Engineer: Which surface of the target does the binder cover?

Analyst: The target is a winged helix-turn-helix transcriptional regulator from Salipaludibacillus. The binder, a nanobody, covers a patch of strands, loops and neighbouring helices. Every structure and outcome here is a model prediction, and experiments might show something different.

Engineer: The target sequence is: MKVANSKSLTDYAQLFKLMNDENRLKILLYLNEKELCVCNIIDLLDMSQPAVSQHLKRLRDASLIKMRSHGQWKFYSLNERGPHSEFVKKILAELPSAREEVDALNSNGKLVICTTVE

The starting nanobody is: QVKLQESGGGLVQPGESLTLSCAVSVRGATILGMGWYRQAPGKQREMVASIYFDDDIYYLDSVKGRFTVSRDNTKNTVKLQMNSLKPEDTAIYYCNAGTHSGRLAYEYWGQGTQVTVSS

Predicted starting complex, target first:
């Protein structure tokens, strides 16, 4: 469709290189379910904060995810209007669902409560 | 638990500089963002500058280019270098941290330090 016809092979190679990482795929799958605070993402990945920060930076620099701040916390969401957004959504739909993992945050009381402002 | 202690406030003339410092004591929590708020008489508290876990930095528009926030993780301190101070910068300045411990997010505040810029 229009996105595939307007993008170069270099653009797609860069996207595939970015997505060629299990943890970055997990982040995208989590954010496909809902907006999350960085603390939830760290908990879900069971990784150090610096490691998670590096992944989030790469995804954000490529405009695959968005960030907003509220107070001293950062919240991330999938960028549904970004470059390749439709193609990325199709890829994520083929992958194992992360819904249960994300829902478990709420059931276990691990969801950050300070998300009251949009 | 997190404890915050501010220092460096005072009385200065317009155009002068001050450095605020905040000593941070952390046990059992992850700091996700920390920085400075201020509150002038009759005004609401406003965020002045913050450094986040990913080293991203926020500045209030009115202080951009004059204030610099920095963090020294080795010394567990955050600093606010305030240059070219103006009377409108007069306020109580509070160190503030947002943390994550288990499943809850907590916000911590210092006691505040007065900054007064003569008119």
């Amino acid at each position: 469709m229009k996105v595939a016809n307007s993008k170069s092979l270099t653009d797609y190679a860069q996207l595939f290189k970015l997505m060629n990482d299990e943890n970055r795929l997990k982040i995208l799958l989590y954010l496909n379910e809902k907006e999350l605070c960085v603390c939830n993402i760290i908990d879900l990945l069971d990784m150090s904060q610096p490691a998670v920060s590096q992944h989030l930076k790469r995804l954000r620099d490529a405009s695959l995810i968005k960030m907003r701040s509220h107070g001293q916390w950062k919240f991330y969401s999938l960028n549904e209007r970004g470059p390749h957004s439709e193609f990325v959504k199709k890829i994520l739909a083929e992958l194992p669902s992360a819904r249960e993992e994300v829902d478990a945050l709420n059931s276990n009381g691990k969801l950050v409560i300070c998300t009251t402002v949009e | 638990q997190v404890k915050l202690q501010e220092s460096g406030g005072g009385l200065v003339q317009p155009g002068e500089s001050l450095t605020l410092s905040c000593a941070v004591s952390v046990r059992g929590a992850t700091i996700l963002g920390m920085g400075w708020y201020r509150q002038a008489p009759g005004k609401q508290r406003e965020m002045v500058a913050s450094i986040y876990f990913d080293d991203d930095i926020y500045y209030l528009d009115s202080v951009k280019g004059r204030f610099t926030v920095s963090r020294d993780n080795t010394k567990n301190t955050v600093k606010l270098q305030m240059n070219s101070l103006k009377p409108e910068d007069t306020a109580i300045y509070y160190c503030n941290a947002g943390t994550h411990s288990g499943r809850l997010a907590y916000e911590y505040w210092g006691q505040g330090t007065q900054v007064t810029v003569s008119s």

Numbering runs sequentially along each chain, with no antibody scheme. Each step makes swaps in the parent sequence, the best binder so far. What is the net effect of Y to Q at position 52 with E to Q at position 107?

Analyst: A large predicted loss, so the parent sequence stays. The binder's Y52 lies against target S69, Q72 and K74 and hydrogen-bonds to the backbone of G71, while its E107 rests on target W73. The variant has no reliable pose. Losing the ring may matter, but the swaps can't be separated.

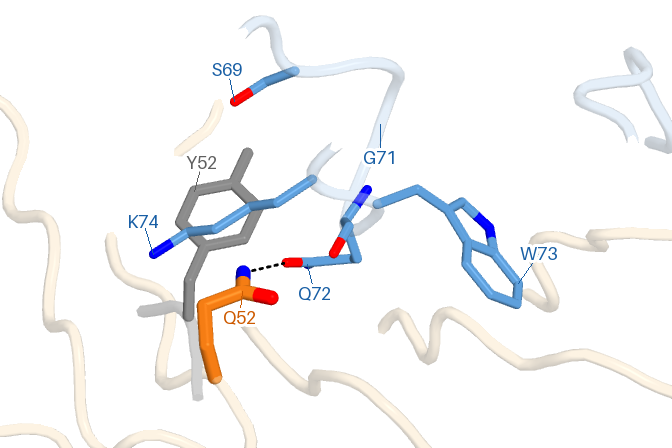
Y to Q at position 52 near target S69, G71, Q72 and K74, with the old side chain gray, the new one orange and target residues blue. Each close-up shows one of several predicted models, with close polar atoms joined by dashes; the text follows the consensus of the predictions, so the two can differ.

Engineer: Is it beneficial to combine G to M at position 33, G to E at 35, F to L at 53 and N to D at 96?

Analyst: No, it is predicted to be very detrimental, and the pose becomes uncertain. In the parent sequence, F53 contacts target V38, Q49, S53 and K74. Both glycines graze target Q72, which the binder's N96 hydrogen-bonds, so larger side chains might crowd it.

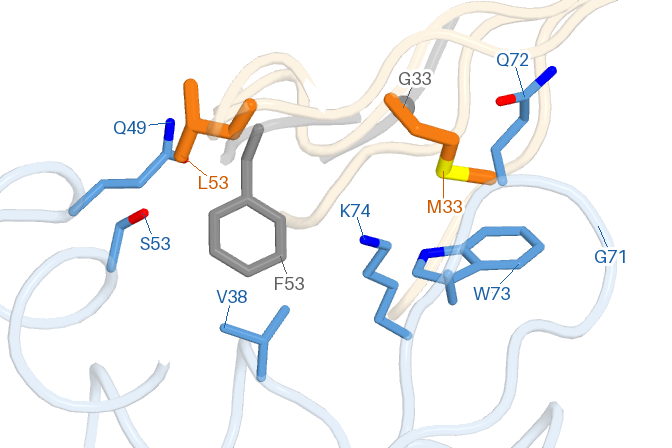
F to L at 53 and G to M at 33, laid onto the earlier pose near target V38, Q49, Q72 and K74.

Engineer: Does binding rise after A to F at position 105?

Analyst: No, predicted binding falls sharply, with no dependable pose. The binder's A105, in CDR3, sits against target W73, probably in a space too tight for a phenyl ring.

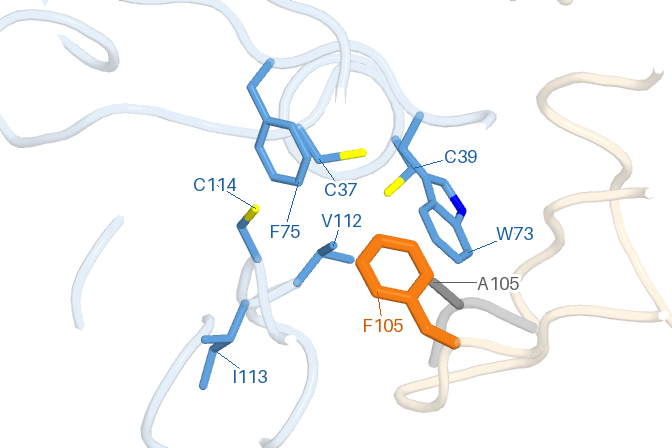
A to F at 105, near target C39, W73 and V112.

Engineer: Does L to E at position 32 raise binding?

Analyst: It doesn't; computed binding is about flat, and the swap isn't kept. In CDR1, L32 touches target C39 and W73. Glutamate touches V38 and W73 instead and hydrogen-bonds to the target's K74 backbone. Binder A105 gains a backbone hydrogen bond with target I113, but binder F53 and D54 lose their packing against K74. These changes may cancel.

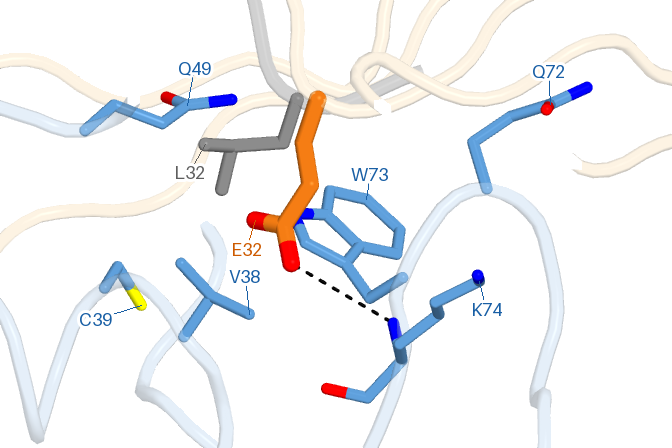
L to E at 32, near target V38, C39, W73 and K74.

Engineer: What happens with T to W at position 99 and R to T at 103?

Analyst: Predicted binding goes down, and the binder's placement is unclear. Its T99 only brushes target W73, while its R103 lies along target K110. Either added bulk at 99 or shorter reach at 103 could be responsible.

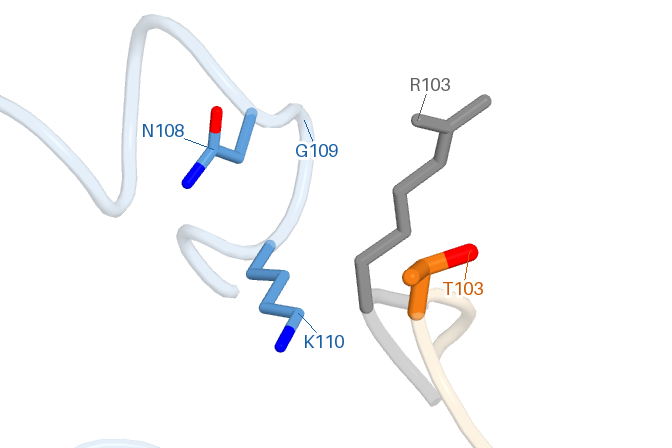
R to T at 103, near target N108, G109 and K110.

Engineer: True or false: L to F at position 32 boosts affinity.

Analyst: False; modelled affinity drops steeply, leaving no trustworthy pose. Leucine and glutamate are both accommodated beside target W73, so the obstacle is probably the broad, rigid ring.

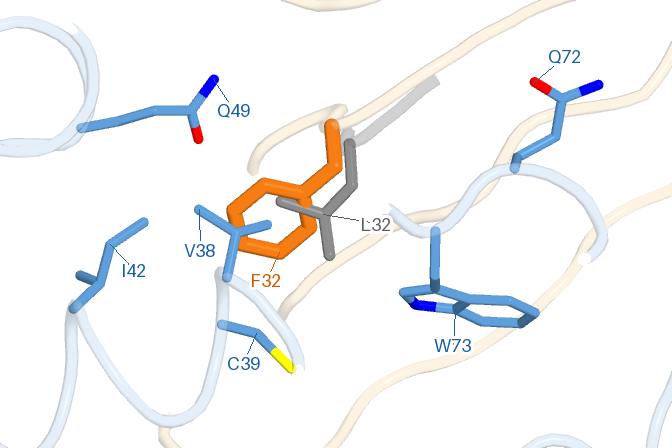
L to F at 32, near target V38, C39 and W73.

Engineer: What is the net effect of G to I at position 33, D to N at 56, L to F at 104 and A to F at 105?

Analyst: A large computed loss, without a settled pose. The binder's D56 gives up the charge behind its salt bridges to target R60 and K74. Its G33 skims target Q72, and its L104 has no steady contact. Phenylalanine at 105 is damaging alone, so this says little about the others.

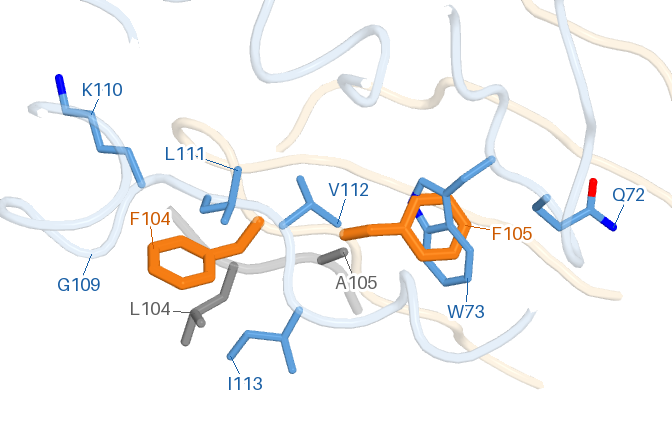
A to F at 105 and L to F at 104, laid onto the earlier pose near target W73, K110 and V112.

Engineer: Are F to M at position 53 and G to Y at 98 beneficial together?

Analyst: No, the prediction is strongly detrimental, with the binding geometry unresolved. Methionine removes the CDR2 ring lying on target V38, Q49, S53 and K74. Tyrosine adds bulk where glycine just reaches target Q72 and W73. Either could hurt.

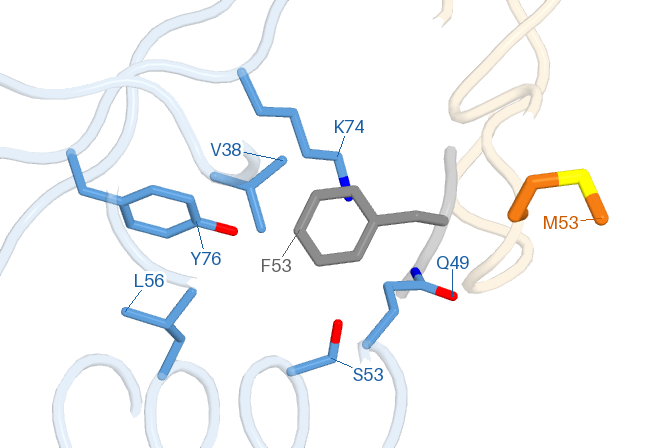
F to M at 53, near target V38, Q49, S53 and K74.

Engineer: Does binding rise after L to S at position 32, Y to R at 52, G to S at 98 and L to V at 104?

Analyst: No, it is expected to fall a long way, and no convincing pose emerges. Serine offers target C39 and W73 less surface, and arginine replaces the tyrosine ring with a positive charge near target K74. Both are plausible causes, but neither is isolated.

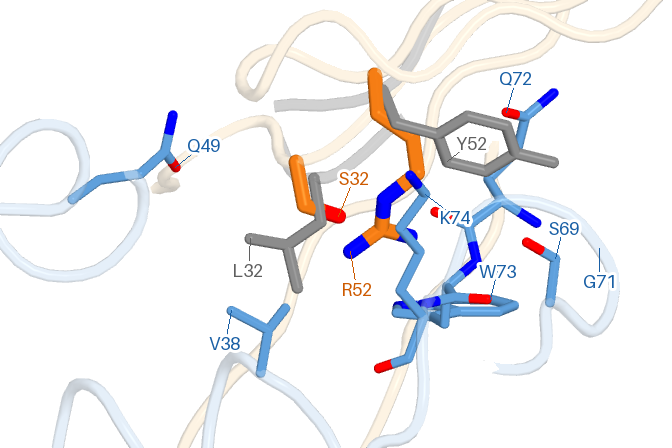
Y to R at 52 and L to S at 32, laid onto the earlier pose near target S69, Q72, W73 and K74.

Engineer: Does N to D at position 96 raise binding on its own?

Analyst: It doesn't; it greatly lowers predicted binding and leaves the pose in doubt. The binder's N96 touches and hydrogen-bonds to target Q72. Aspartate is similar in size, but lacks the amide donor and adds a charge that may be costly to bury. This swap could also account for the second step's loss.

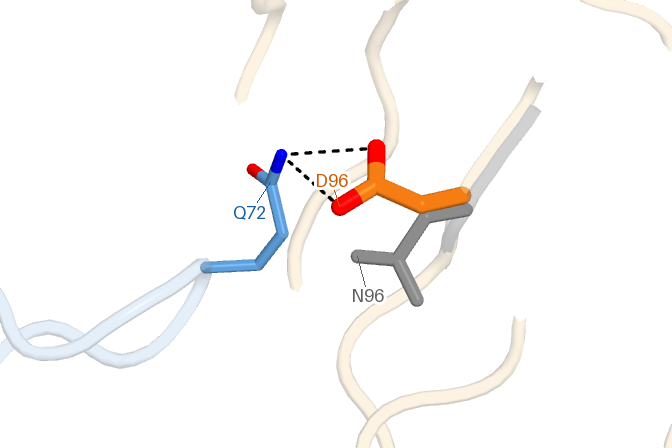
N to D at 96, beside target Q72.

Engineer: What happens with I to L at position 31?

Analyst: Binding likely goes down, as the model no longer places the binder with confidence. Its I31 hardly reaches target Q49, so the contacts don't explain this. The parent sequence is still the starting one.

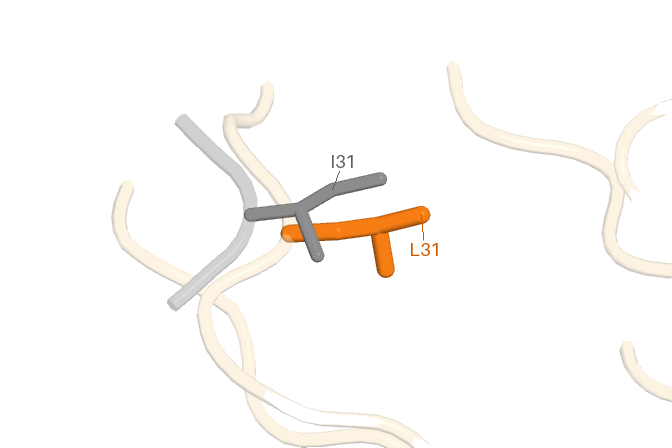
I to L at 31, with no target residue close enough to be drawn.

Engineer: True or false: R to K at position 103 with Y to E at 106 boosts affinity.

Analyst: True, predicted affinity goes up, and both swaps enter the parent sequence. Lysine rests on target K110 as arginine does, and glutamate, like tyrosine, only grazes target W73. These unchanged contacts leave the gain unexplained.

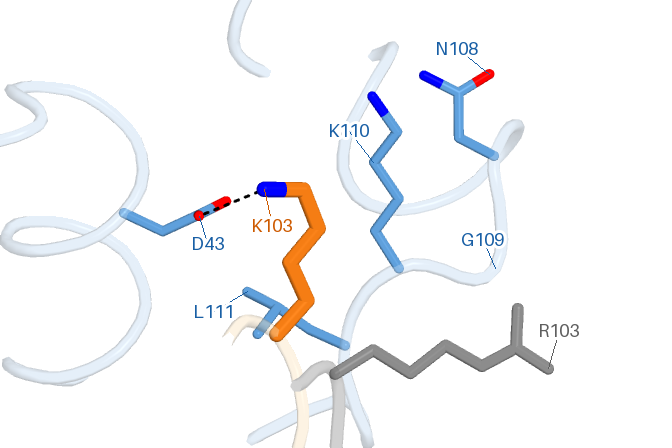
R to K at 103, near target D43 and K110.

Engineer: What is the net effect of D to E at position 54?

Analyst: A large predicted loss, with no reliable pose. The binder's D54 nestles against target K74 and forms a salt bridge with it. Glutamate keeps the charge but is a carbon longer, which suggests that exact reach matters.

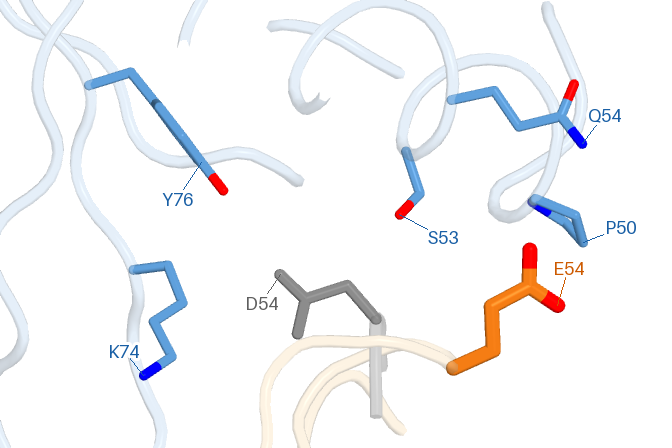
D to E at 54, near target S53 and K74.

Engineer: Is T to I at position 99 beneficial?

Analyst: Yes, the model finds it beneficial, and it is carried forward. Either side chain makes only slight contact with target W73, but binder E107 now hydrogen-bonds to that tryptophan. The benefit may be indirect, through the shape of CDR3.

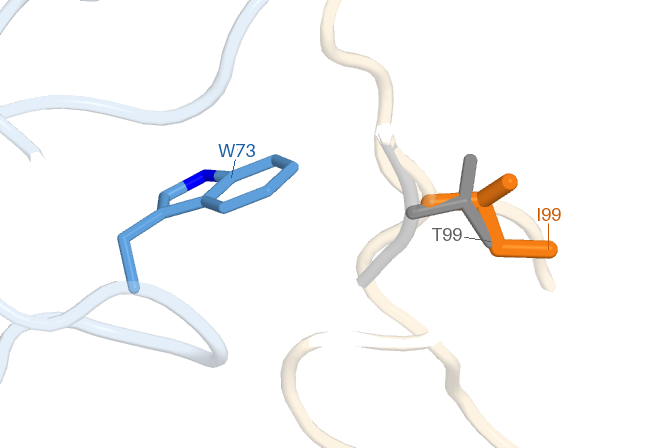
T to I at 99, beside target W73.

Engineer: Does binding rise after L to W at position 32, S to H at 50, F to H at 53 and I to M at 99?

Analyst: No, computed binding falls heavily, and the pose is undetermined. Tryptophan puts a large ring where leucine now meets target V38, C39 and W73, echoing phenylalanine there. Histidines replace the serine that hydrogen-bonds to target Q72 and the phenylalanine on V38, and the newly adopted isoleucine goes too. The blame can't be divided.

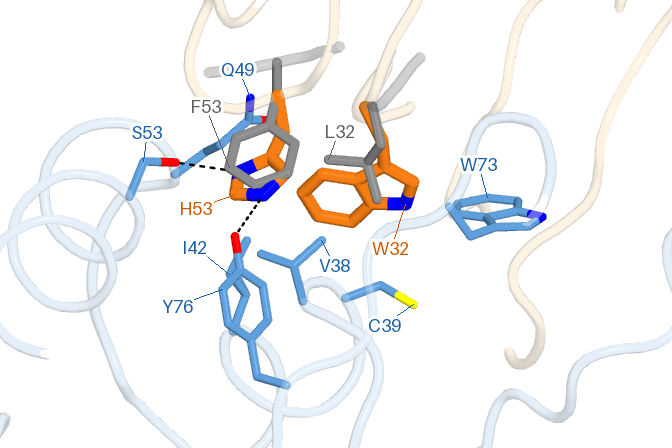
F to H at 53 and L to W at 32, near target V38, C39, Q49 and W73.

Engineer: Do T to V at position 30, D to A at 54, G to A at 98 and E to D at 106 raise binding?

Analyst: They don't; they lower it greatly in the prediction, which yields no firm pose. Alanine at 54 cannot form the salt bridge to target K74, making it a suspect. But binder T30 also touches target Q49, and G98 and E106 brush target W73, so other causes remain possible.

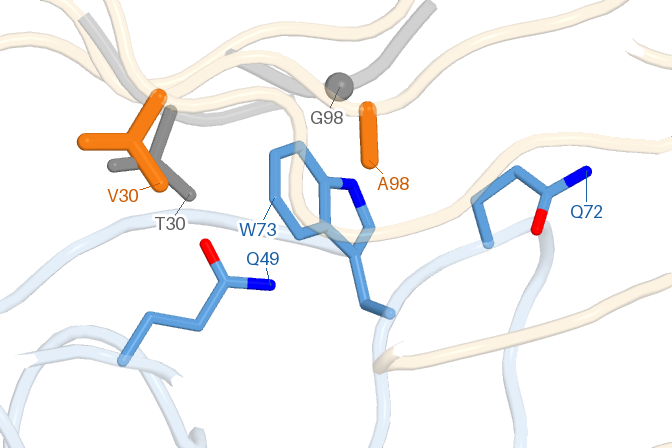
G to A at 98 and T to V at 30, near target Q49, Q72 and W73.

Engineer: What happens with L to P at position 32 and I to V at 99?

Analyst: Predicted binding goes down, so neither is kept. Proline retains contact with target V38, C39 and W73, and valine still skims W73. Binder G33 gains a backbone hydrogen bond with target Q72, and binder F53 reaches target Y76. However, binder H100 loses target I42 and binder A105 loses target C39, so looser CDR3 packing may outweigh the gains.

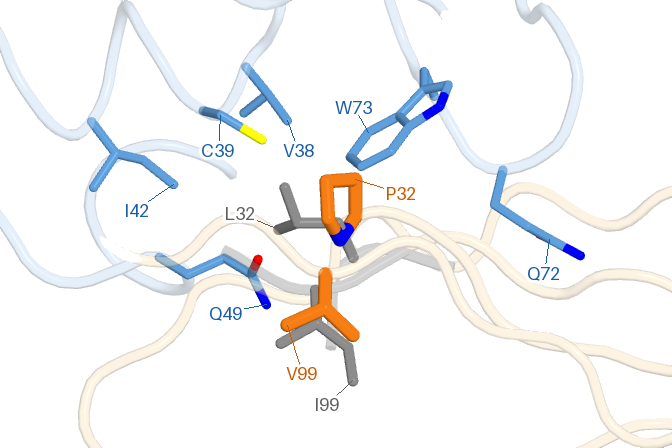
L to P at 32 and I to V at 99, near target V38, C39 and W73.

Engineer: True or false: L to M at position 32, K to Y at 103, L to V at 104 and E to L at 107 boost affinity.

Analyst: True, modelled affinity goes up, and all are kept. Tyrosine extends the contact at 103 from target K110 to D43 and L105, and hydrogen-bonds to the D43 backbone. Leucine at 107 gives up the hydrogen bond to target W73 but lies against both it and Q72. Methionine keeps target C39 and W73 while losing V38, and valine still has no steady partner. Binder N96 adds a backbone hydrogen bond to target Q72. The wider packing plausibly helps, though no swap can take sole credit.

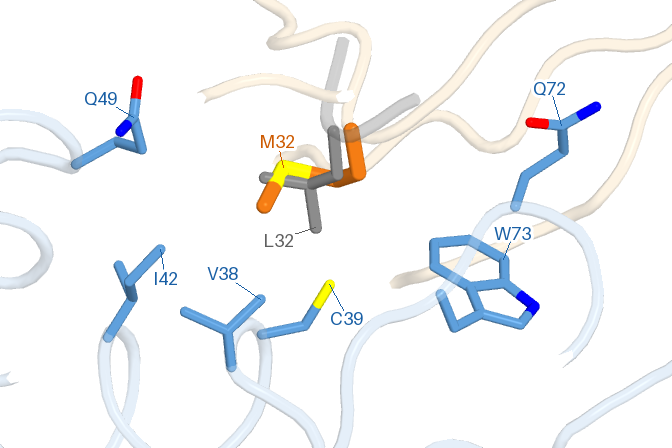
L to M at 32, near target V38, C39 and W73.

Engineer: Which design is best overall?

Analyst: That one, with a confident modelled interface and far better predicted binding than the start. It carries M32, I99, Y103, V104, E106 and L107.

Its sequence is: QVKLQESGGGLVQPGESLTLSCAVSVRGATIMGMGWYRQAPGKQREMVASIYFDDDIYYLDSVKGRFTVSRDNTKNTVKLQMNSLKPEDTAIYYCNAGIHSGYVAELYWGQGTQVTVSS

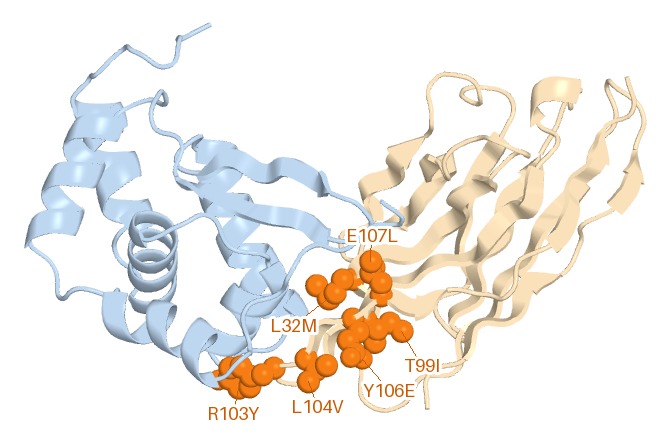
The final complex, with the target pale blue, the binder pale orange and side chains that differ from the start as orange spheres.

Engineer: What does this target want from a binder?

Analyst: The predictions favor a close fit around target Q72, W73 and K74. Q72 takes hydrogen bonds from binder S50, N96 and the M34 backbone, with a neutral amide preferred at 96. K74 pairs with binder D54 and D56, and the short acid is preferred at 54. W73 suits a small residue at binder position 105 and a flexible, nonaromatic one at 32, with isoleucine nearby at 99.

The best design also keeps rings at binder positions 52 and 53, and has Y103 reaching target D43 and L107 on W73, though that evidence comes only from combined swaps. The predictions argue against bulky rings at binder positions 32 and 105, aspartate at 96, glutamate at 54 and leucine at 31.